# Side-chain changes in a minibinder against an SKP1-like protein

The target was an SKP1-like protein from *Aphanomyces astaci*, possibly a single domain of it.

Target sequence: MTTSNRNLTLTSSEGDAFEVPVHIATMSEVVRQVVEDTADSDDVDIPLAAVKTHVLVKVVEFINYHHEHPMKDIPTPITTSFEDVVDDWDLDFINESYEMIFELILAANYLDISPLLNLACAKISGVIYGRSPDQIREIFDIEAPFTAEEEAFIRQENQWPEMG

Starting binder sequence: RRRRRRLDFFSKEARESILRRIIPFYPFDDDDEDELEEFAEAIMEILVSVFKRIEEEEEEERRR

Predicted starting complex, target first:
């Protein structure tokens, strides 16, 4: 038996569970903190309320691969092209619909998986390069977003009025 | 004191963090602050739209 082969469970918003070895899952800083806080527990389950199953599949694929193959640093800014600055595996990995790419950004930002966030953000920068705001809205199919008032309301409600 | 954890995914801080991660990859011209602001605004609109869609889907799932 090698050293600890402790697993934890990541559970999607749809209730699908993924068992992942702890040493791989701690590529997520959030997971690492949870593991430290529950170090004497065998059954760690981390529910991801905003991460759908098909997104979580991709997240798990990413951390499994890059656990053994650290991702190449992506230059800031990208002065050639996105395709020139990432490895073929990463290029294929992030070749997804724009909706999927933003869902990966949300997941990576929440889980604090810096390489995944960098890859997805760099992809978006490449997609947007040279396009007008109207072209960007058409590409990402954004219509009728939150009004400024709704946005402000949600932000204010972070400190909810519970009057004691 | 009330604590609401649902907005941690969707907070203004999360959107700003993401925007700050995207911008350095973009090779904008130093001389055009208006283009940078338009770029940043467009990305923020996308983030708001995506977050709203995800939140609506979660609400529909709870109704099941």
């Amino acid at each position: 038996m090698t050293t600890s082969n402790r697993n934890l469970t990541l559970t999607s918003s749809e209730g699908d569970a993924f068992e992942v070895p702890v040493h791989i899952a701690t590529m997520s800083e959030v997971v690492r903190q949870v593991v430290e806080d529950t170090a004497d527990s065998d059954d760690v389950d981390i529910p991801l309320a905003a991460v759908k199953t098909h997104v979580l599949v991709k997240v798990v694929e990413f951390i499994n691969y890059h656990h053994e193959h650290p991702m190449k640093d992506i230059p800031t800014p990208i002065t050639t092209s996105f395709e020139d600055v990432v490895d073929d595996w990463d290029l294929d990995f992030i070749n997804e619909s724009y909706e999927m790419i933003f869902e990966l950004i949300l997941a990576a930002n929440y889980l604090d998986i810096s390489p995944l966030l960098n890859l997805a953000c760099a992809k978006i920068s490449g997609v947007i390069y040279g396009r007008s705001p109207d072209q960007i809205r058409e590409i990402f199919d954004i219509e009728a977003p939150f009004t400024a008032e709704e946005e402000a309301f949600i932000r204010q409600e972070n400190q909810w009025p519970e009057m004691g | 004191r009330r604590r609401r954890r649902r907005l941690d995914f969707f907070s203004k801080e999360a959107r700003e963090s993401i925007l700050r991660r995207i911008i350095p990859f973009y090779p904008f011209d130093d001389d055009d602050e208006d283009e940078l602001e338009e770029f940043a605004e467009a990305i923020m609109e996308i983030l708001v739209s995506v977050f709203k869609r995800i939140e609506e889907e979660e609400e529909e799932e709870r109704r099941r």

All structures and binding effects here were computed rather than measured, and may be mistaken.

## 1. Glu45Asp

Glu45Asp, in the binder's second helix, left predicted affinity essentially unchanged. The shorter acid kept the salt bridge to target Arg137 and added a hydrogen bond to target Asn158, while binder Lys52 lost its salt bridge to target Glu150. Either acid appeared to suit the arginine. The starting design remained the parent.

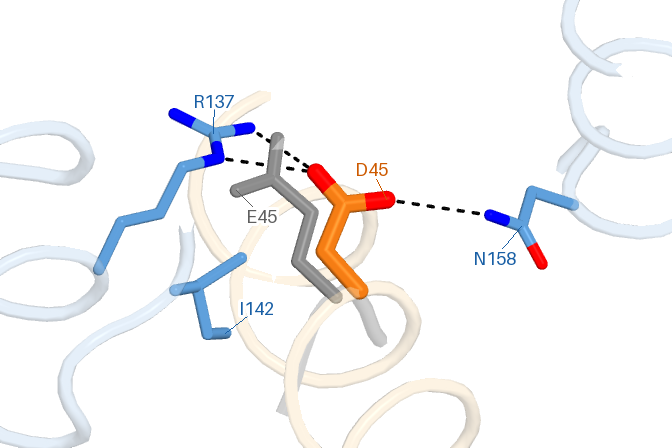
Glu45Asp beside target Arg137, Ile142 and Asn158, with the old side chain gray, the new one orange and target residues blue. Each close-up shows one of several predicted models, with close polar atoms joined by dashes; a bond that most other predictions lack is treated as absent in the text.

## 2. Arg4Glu

Arg4Glu scored level with the parent and was not kept. Neither residue at this position in the binder's N-terminal loop touched the target consistently, which probably explains why reversing the charge mattered so little.

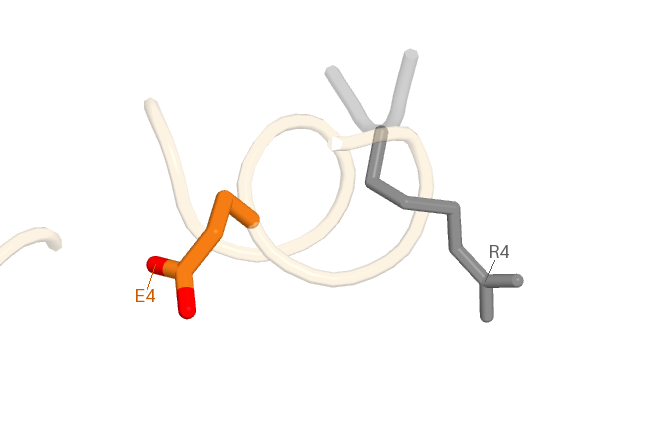
Arg4Glu, with the old binder overlaid on the new pose and no target residue near enough to draw.

## 3. Lys12Arg

With Lys12Arg in the first helix, the ranking held steady. The lysine had no stable partner, whereas arginine lay against target Glu157 and formed a salt bridge with it. The extra charge pair brought no evident benefit, and the parent was retained.

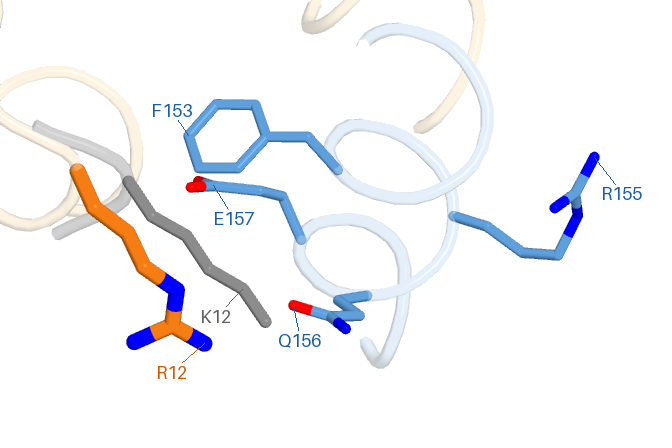
Lys12Arg near target Phe153, Arg155, Gln156 and Glu157.

## 4. Arg2Pro/Leu47His/Lys52Gly

Arg2Pro/Leu47His/Lys52Gly ranked far worse and was discarded. The model could not place this binder with confidence. In the parent, loop residue Arg2 had been free, while in the second helix Leu47 rested on target Phe102 and Lys52 engaged target Phe146 and Glu150. A polar histidine at a hydrophobic contact and a helix-weakening glycine were both plausible causes, but neither was tested alone.

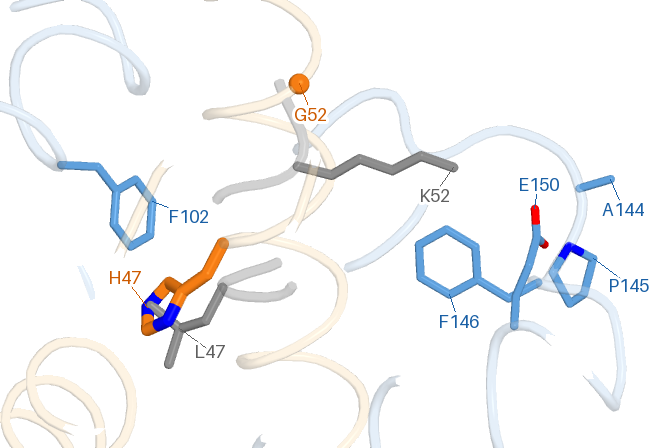
Leu47His and Lys52Gly with target Phe102, Ala144, Pro145, Phe146 and Glu150.

## 5. Arg2Ala

Arg2Ala made no appreciable difference to predicted affinity and was not adopted. Alanine, like arginine, found no lasting contact from the N-terminal loop. This suggested that the loss of Arg2 was not itself the problem in design 4, although proline constrains a backbone as alanine does not.

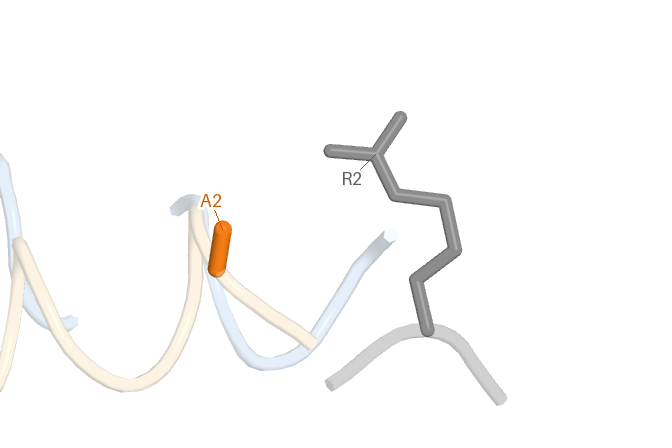
Arg2Ala, with the old binder overlaid on the new pose and no target residue within drawing range.

## 6. Ser11Asp

Ser11Asp ranked alongside the parent, which stayed in place. Neither side chain at this loop position, just before the first helix, engaged the target steadily. Elsewhere, binder Arg6 approached target Ala50 and Lys52, and binder Phe9 and Phe51 left target Leu106, with no net effect.

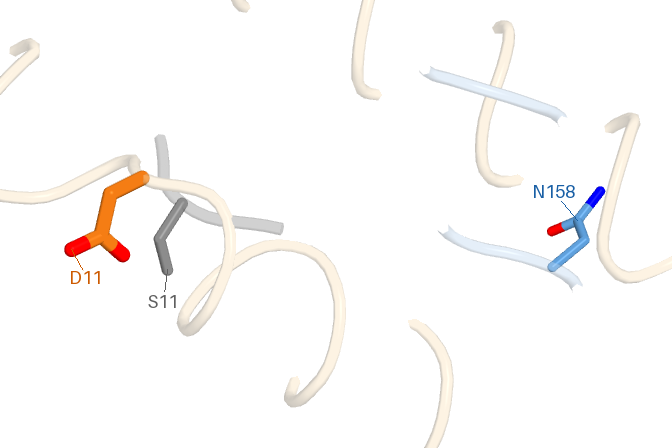
Ser11Asp near target Asn158.

## 7. Phe9Leu

By the model, Phe9Leu was about as likely to bind as the parent, and it was set aside. In the N-terminal loop, phenylalanine had covered target Ala50, Leu106 and Tyr110; the smaller leucine kept Ala50 and Tyr110. Binder Ser17 also lost its hydrogen bond to target Asn109. An aromatic ring seemed unnecessary on this hydrophobic patch.

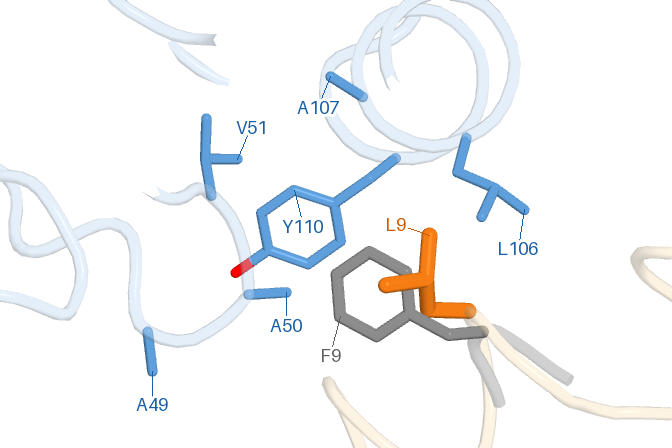
Phe9Leu among target Ala49, Ala50, Val51, Leu106, Ala107 and Tyr110.

## 8. Glu55Leu

The ranking did not move appreciably with Glu55Leu, so the parent was kept. Neither residue at this site in the second helix made a persistent target contact, and the added hydrophobic surface apparently had nothing to cover.

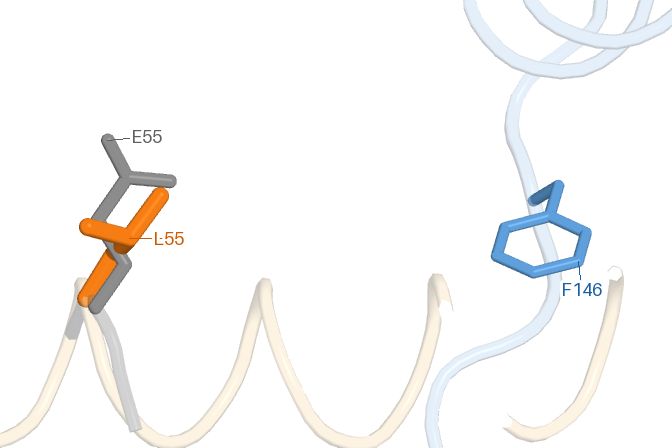
Glu55Leu near target Phe146.

## 9. Ala14Ser/Phe25Val/Phe39Met

Ala14Ser/Phe25Val/Phe39Met scored on a par with the parent and was not carried forward. The pose shifted. In the first helix, Phe25 had nestled among target Ile74, Thr76, Ile78, Asn118, Cys121 and Ala122, whereas valine only grazed target Pro77. Ser14 turned a glancing contact with target Asn109 into a hydrogen bond, and position 39 in the second helix exchanged target Ile128 for Pro133 and Ile136. These and other new contacts may have offset the loss, so Phe25 was not shown to be dispensable on its own.

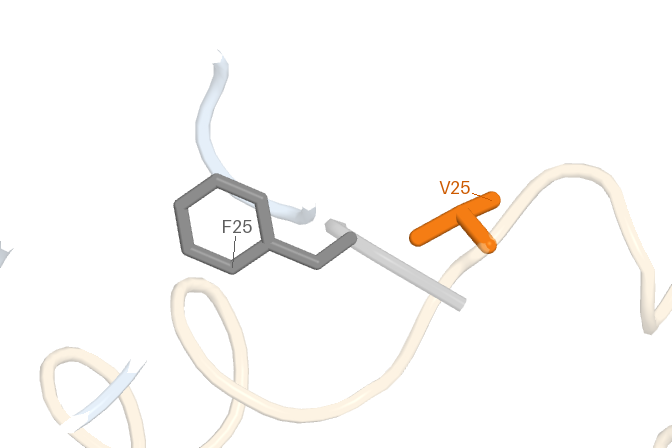
Phe25Val, with the old binder overlaid on the new pose and no target residue close enough to show.

## 10. Arg21Gln

Predicted affinity decreased with Arg21Gln, and the change was rejected. From the first helix, arginine had hydrogen-bonded to target Ser114 and Asn118 while lying across Leu117 and Cys121. Glutamine retained only Leu117, and binder Ile18 drew away from target Asn109. The site appeared to need arginine's long stem and its guanidinium donors.

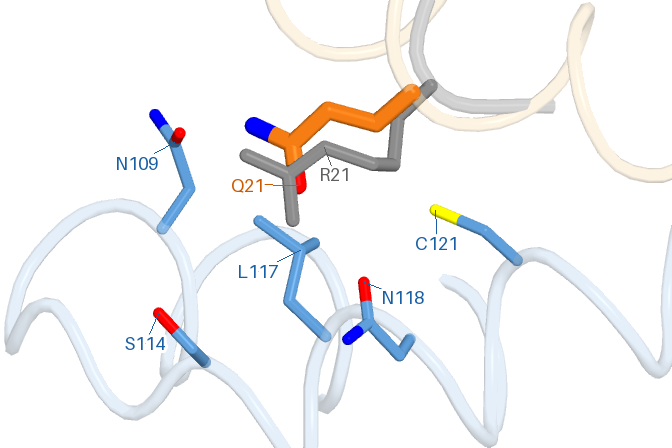
Arg21Gln with target Asn109, Ser114, Leu117, Asn118 and Cys121.

## 11. Phe51Met

Phe51Met, in the second helix, scored above the parent and replaced it. Both side chains rested on target Leu106, but binder Phe10 now also reached target Ala50. Flexible methionine may have fitted this hydrophobic surface more easily than a rigid ring, letting the N-terminal loop settle closer.

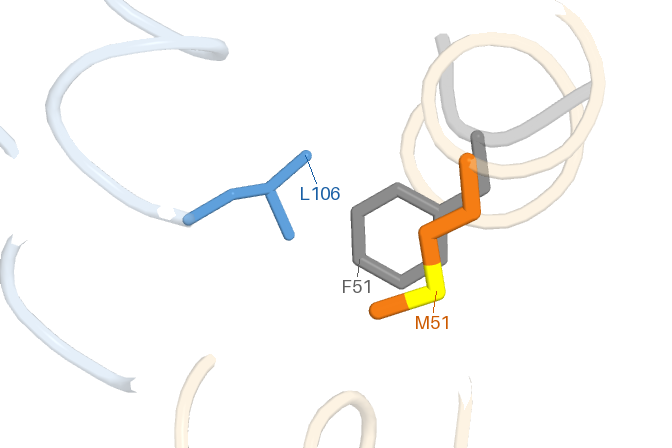
Phe51Met against target Leu106.

## 12. Ala14Gly

Ala14Gly ranked lower than the Met51 parent and was dropped. Alanine had only brushed target Asn109, and glycine had no regular partner. The pose moved, separating binder Phe9 and Phe10 from target Ala50 and binder Ser17 from target Asn109. Glycine may have loosened the first helix, which would matter more than the missing methyl contact.

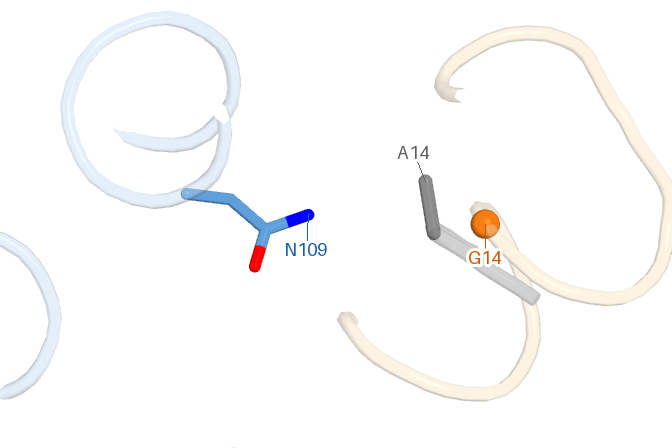
Ala14Gly beside target Asn109.

## 13. Arg20Phe

Arg20Phe neither raised nor lowered the ranking noticeably, and was not kept. Arginine had skimmed target Pro161 from the first helix, while phenylalanine found no stable contact. Unlike its neighbor Arg21, this arginine seemed to contribute little.

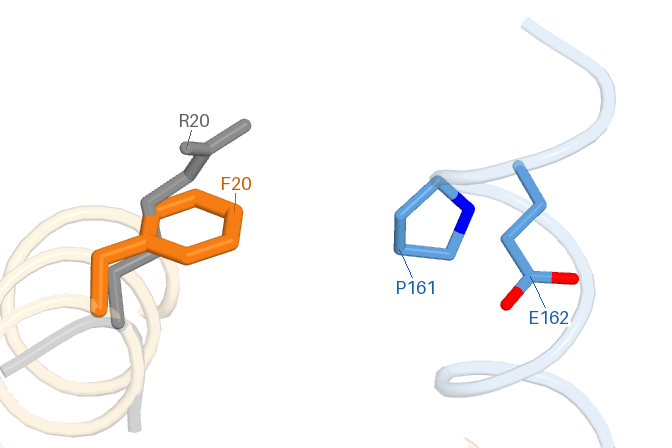
Arg20Phe near target Pro161 and Glu162.

## 14. Ala40Gln

Predicted affinity stayed much the same with Ala40Gln, leaving the parent in place. Alanine in the second helix had no steady partner, and the longer glutamine only just reached target Trp160, probably too lightly to matter.

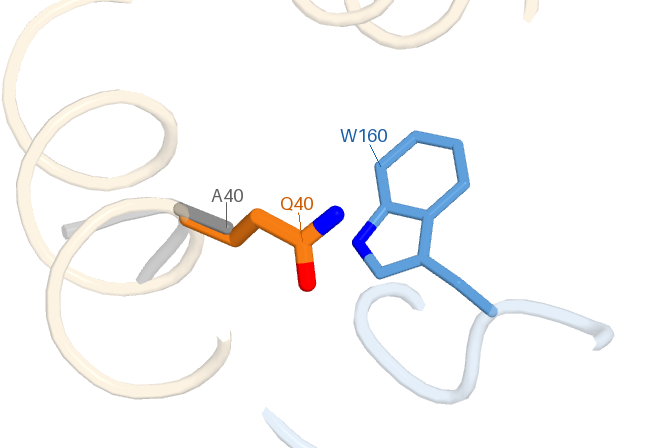
Ala40Gln near target Trp160.

## 15. Phe9Leu/Val50Tyr/Glu61Ile

Phe9Leu/Val50Tyr/Glu61Ile was more likely to bind, by the model, and became the parent. In the second helix, Val50 had touched target Phe102 and Leu106. Tyrosine instead spanned target Tyr98, Glu99, Phe102 and Phe140 and hydrogen-bonded to the Phe140 backbone, a good chemical match for an aromatic patch with a polar acceptor. Ile61 replaced an acid lying near target Glu14 and leaned on target Lys52. Leu9 kept target Ala50, Leu106 and Tyr110 but lost Ala107.

Because Phe9Leu had been neutral in an earlier parent, the other two changes were the likelier contributors, though their effects could not be separated.

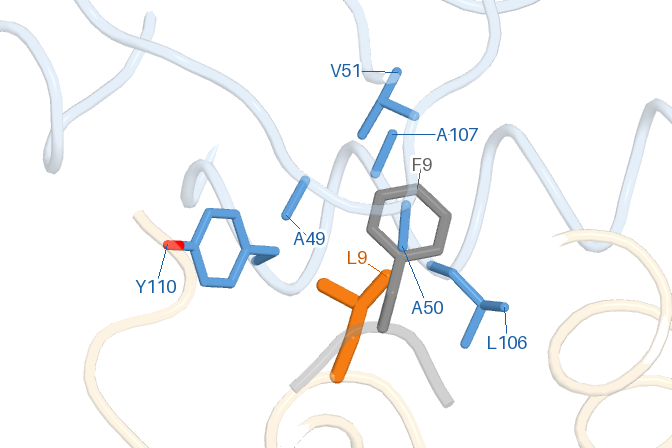
Phe9Leu with target Ala49, Ala50, Val51, Leu106, Ala107 and Tyr110.

## 16. Ile54Tyr

Ile54Tyr scored far below the parent and was rejected. Isoleucine, one helical turn from binder Tyr50, had sat against target Phe102, Glu103 and Leu106. The new tyrosine touched only target Lys52, and binder Tyr50 lost target Tyr98 and Phe140, including the backbone hydrogen bond. The ring was probably too bulky for the isoleucine's site and disturbed the neighboring packing.

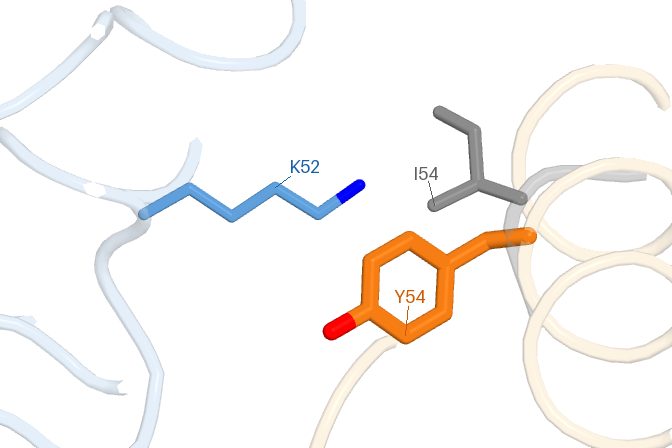
Ile54Tyr near target Lys52, with the old binder overlaid on the new pose.

## 17. Arg3Leu

The design carrying Arg3Leu ranked worse, and the parent stood. Arginine in the N-terminal loop had no consistent contact, whereas leucine reached target Pro47. The pose shifted, with binder Arg6 pairing with target Glu103 and binder Tyr50 again leaving target Tyr98 and Phe140. In this background, the new loop contacts may have come at the expense of more valuable ones.

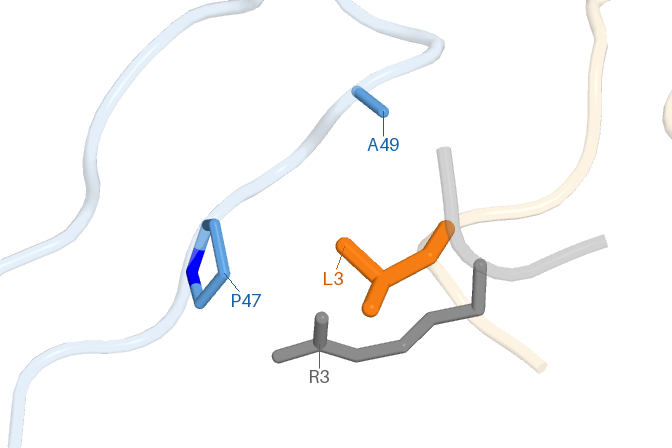
Arg3Leu near target Pro47 and Ala49, with the old binder overlaid on the new pose.

## 18. Glu58Val

Glu58Val increased predicted affinity and gave the next parent. Late in the second helix, glutamate had hydrogen-bonded to target Ser13 and touched target Ala50 and Lys52, but it also lay near the like charge of target Glu103. Valine kept only Ala50. Relief of that repulsion, together with a nonpolar partner for the alanine, plausibly outweighed the lost contacts.

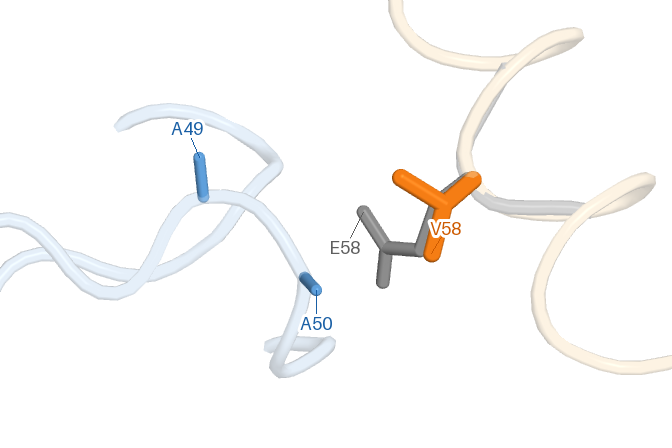
Glu58Val beside target Ala49 and Ala50, with the old binder overlaid on the new pose.

## 19. Arg3Leu

In the Val58 parent, Arg3Leu ranked about equal and was not adopted. This time neither arginine nor leucine held a target contact. The penalty in design 17 therefore seemed to depend on the background and the shifted pose rather than on a need for arginine.

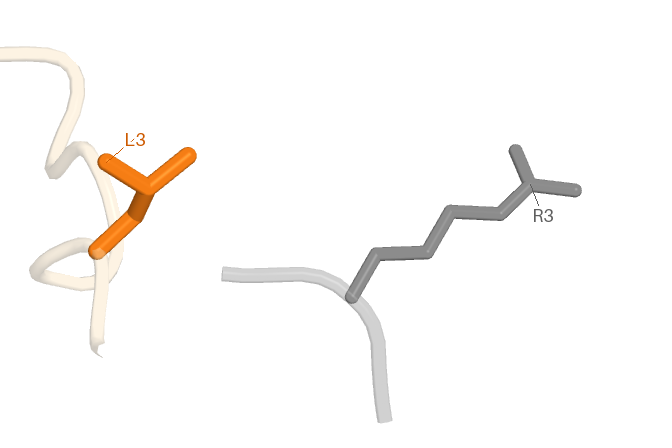
Arg3Leu, with the old binder overlaid on the new pose and no target residue near enough to appear.

## Final design and what the target favors

Design 18 was the best overall. It carried Phe9Leu/Val50Tyr/Phe51Met/Glu58Val/Glu61Ile, ranked far higher than the starting design and had a confidently predicted interface.

Final binder sequence: RRRRRRLDLFSKEARESILRRIIPFYPFDDDDEDELEEFAEAIMEILVSYMKRIEEEVEEIRRR

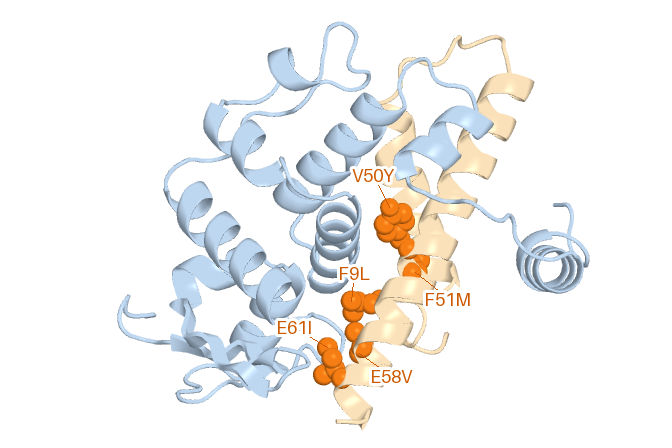
The final complex, with the target pale blue, the binder pale orange and side chains differing from the start as orange spheres.

The predictions favored a largely hydrophobic second helix facing target Phe102 and Leu106, with aliphatic Ile46, Leu47 and Ile54 and flexible Met51. Binder Tyr50 supplied a ring and a hydrogen bond at target Phe140, although its benefit was never isolated. Further along, the favored designs had nonpolar Val58 and Ile61 in place of glutamates near target Glu103 and Glu14. Binder position 45 accepted either acid opposite target Arg137.

In the first helix, the predictions favored Arg21 for reaching target Ser114 and Asn118, and alanine over glycine at position 14. Binder Ile18, Phe25, Tyr26 and Pro27 added extensive packing, though none was changed alone. In the N-terminal loop, position 9 accepted leucine or phenylalanine against target Ala50 and Tyr110.

The predictions argued against a bulky ring at binder position 54, the shorter glutamine at 21, glycine at 14, an acid at 58 and, less certainly, histidine at 47 or glycine at 52. Changing side chains that had little or no target contact brought no predicted gain.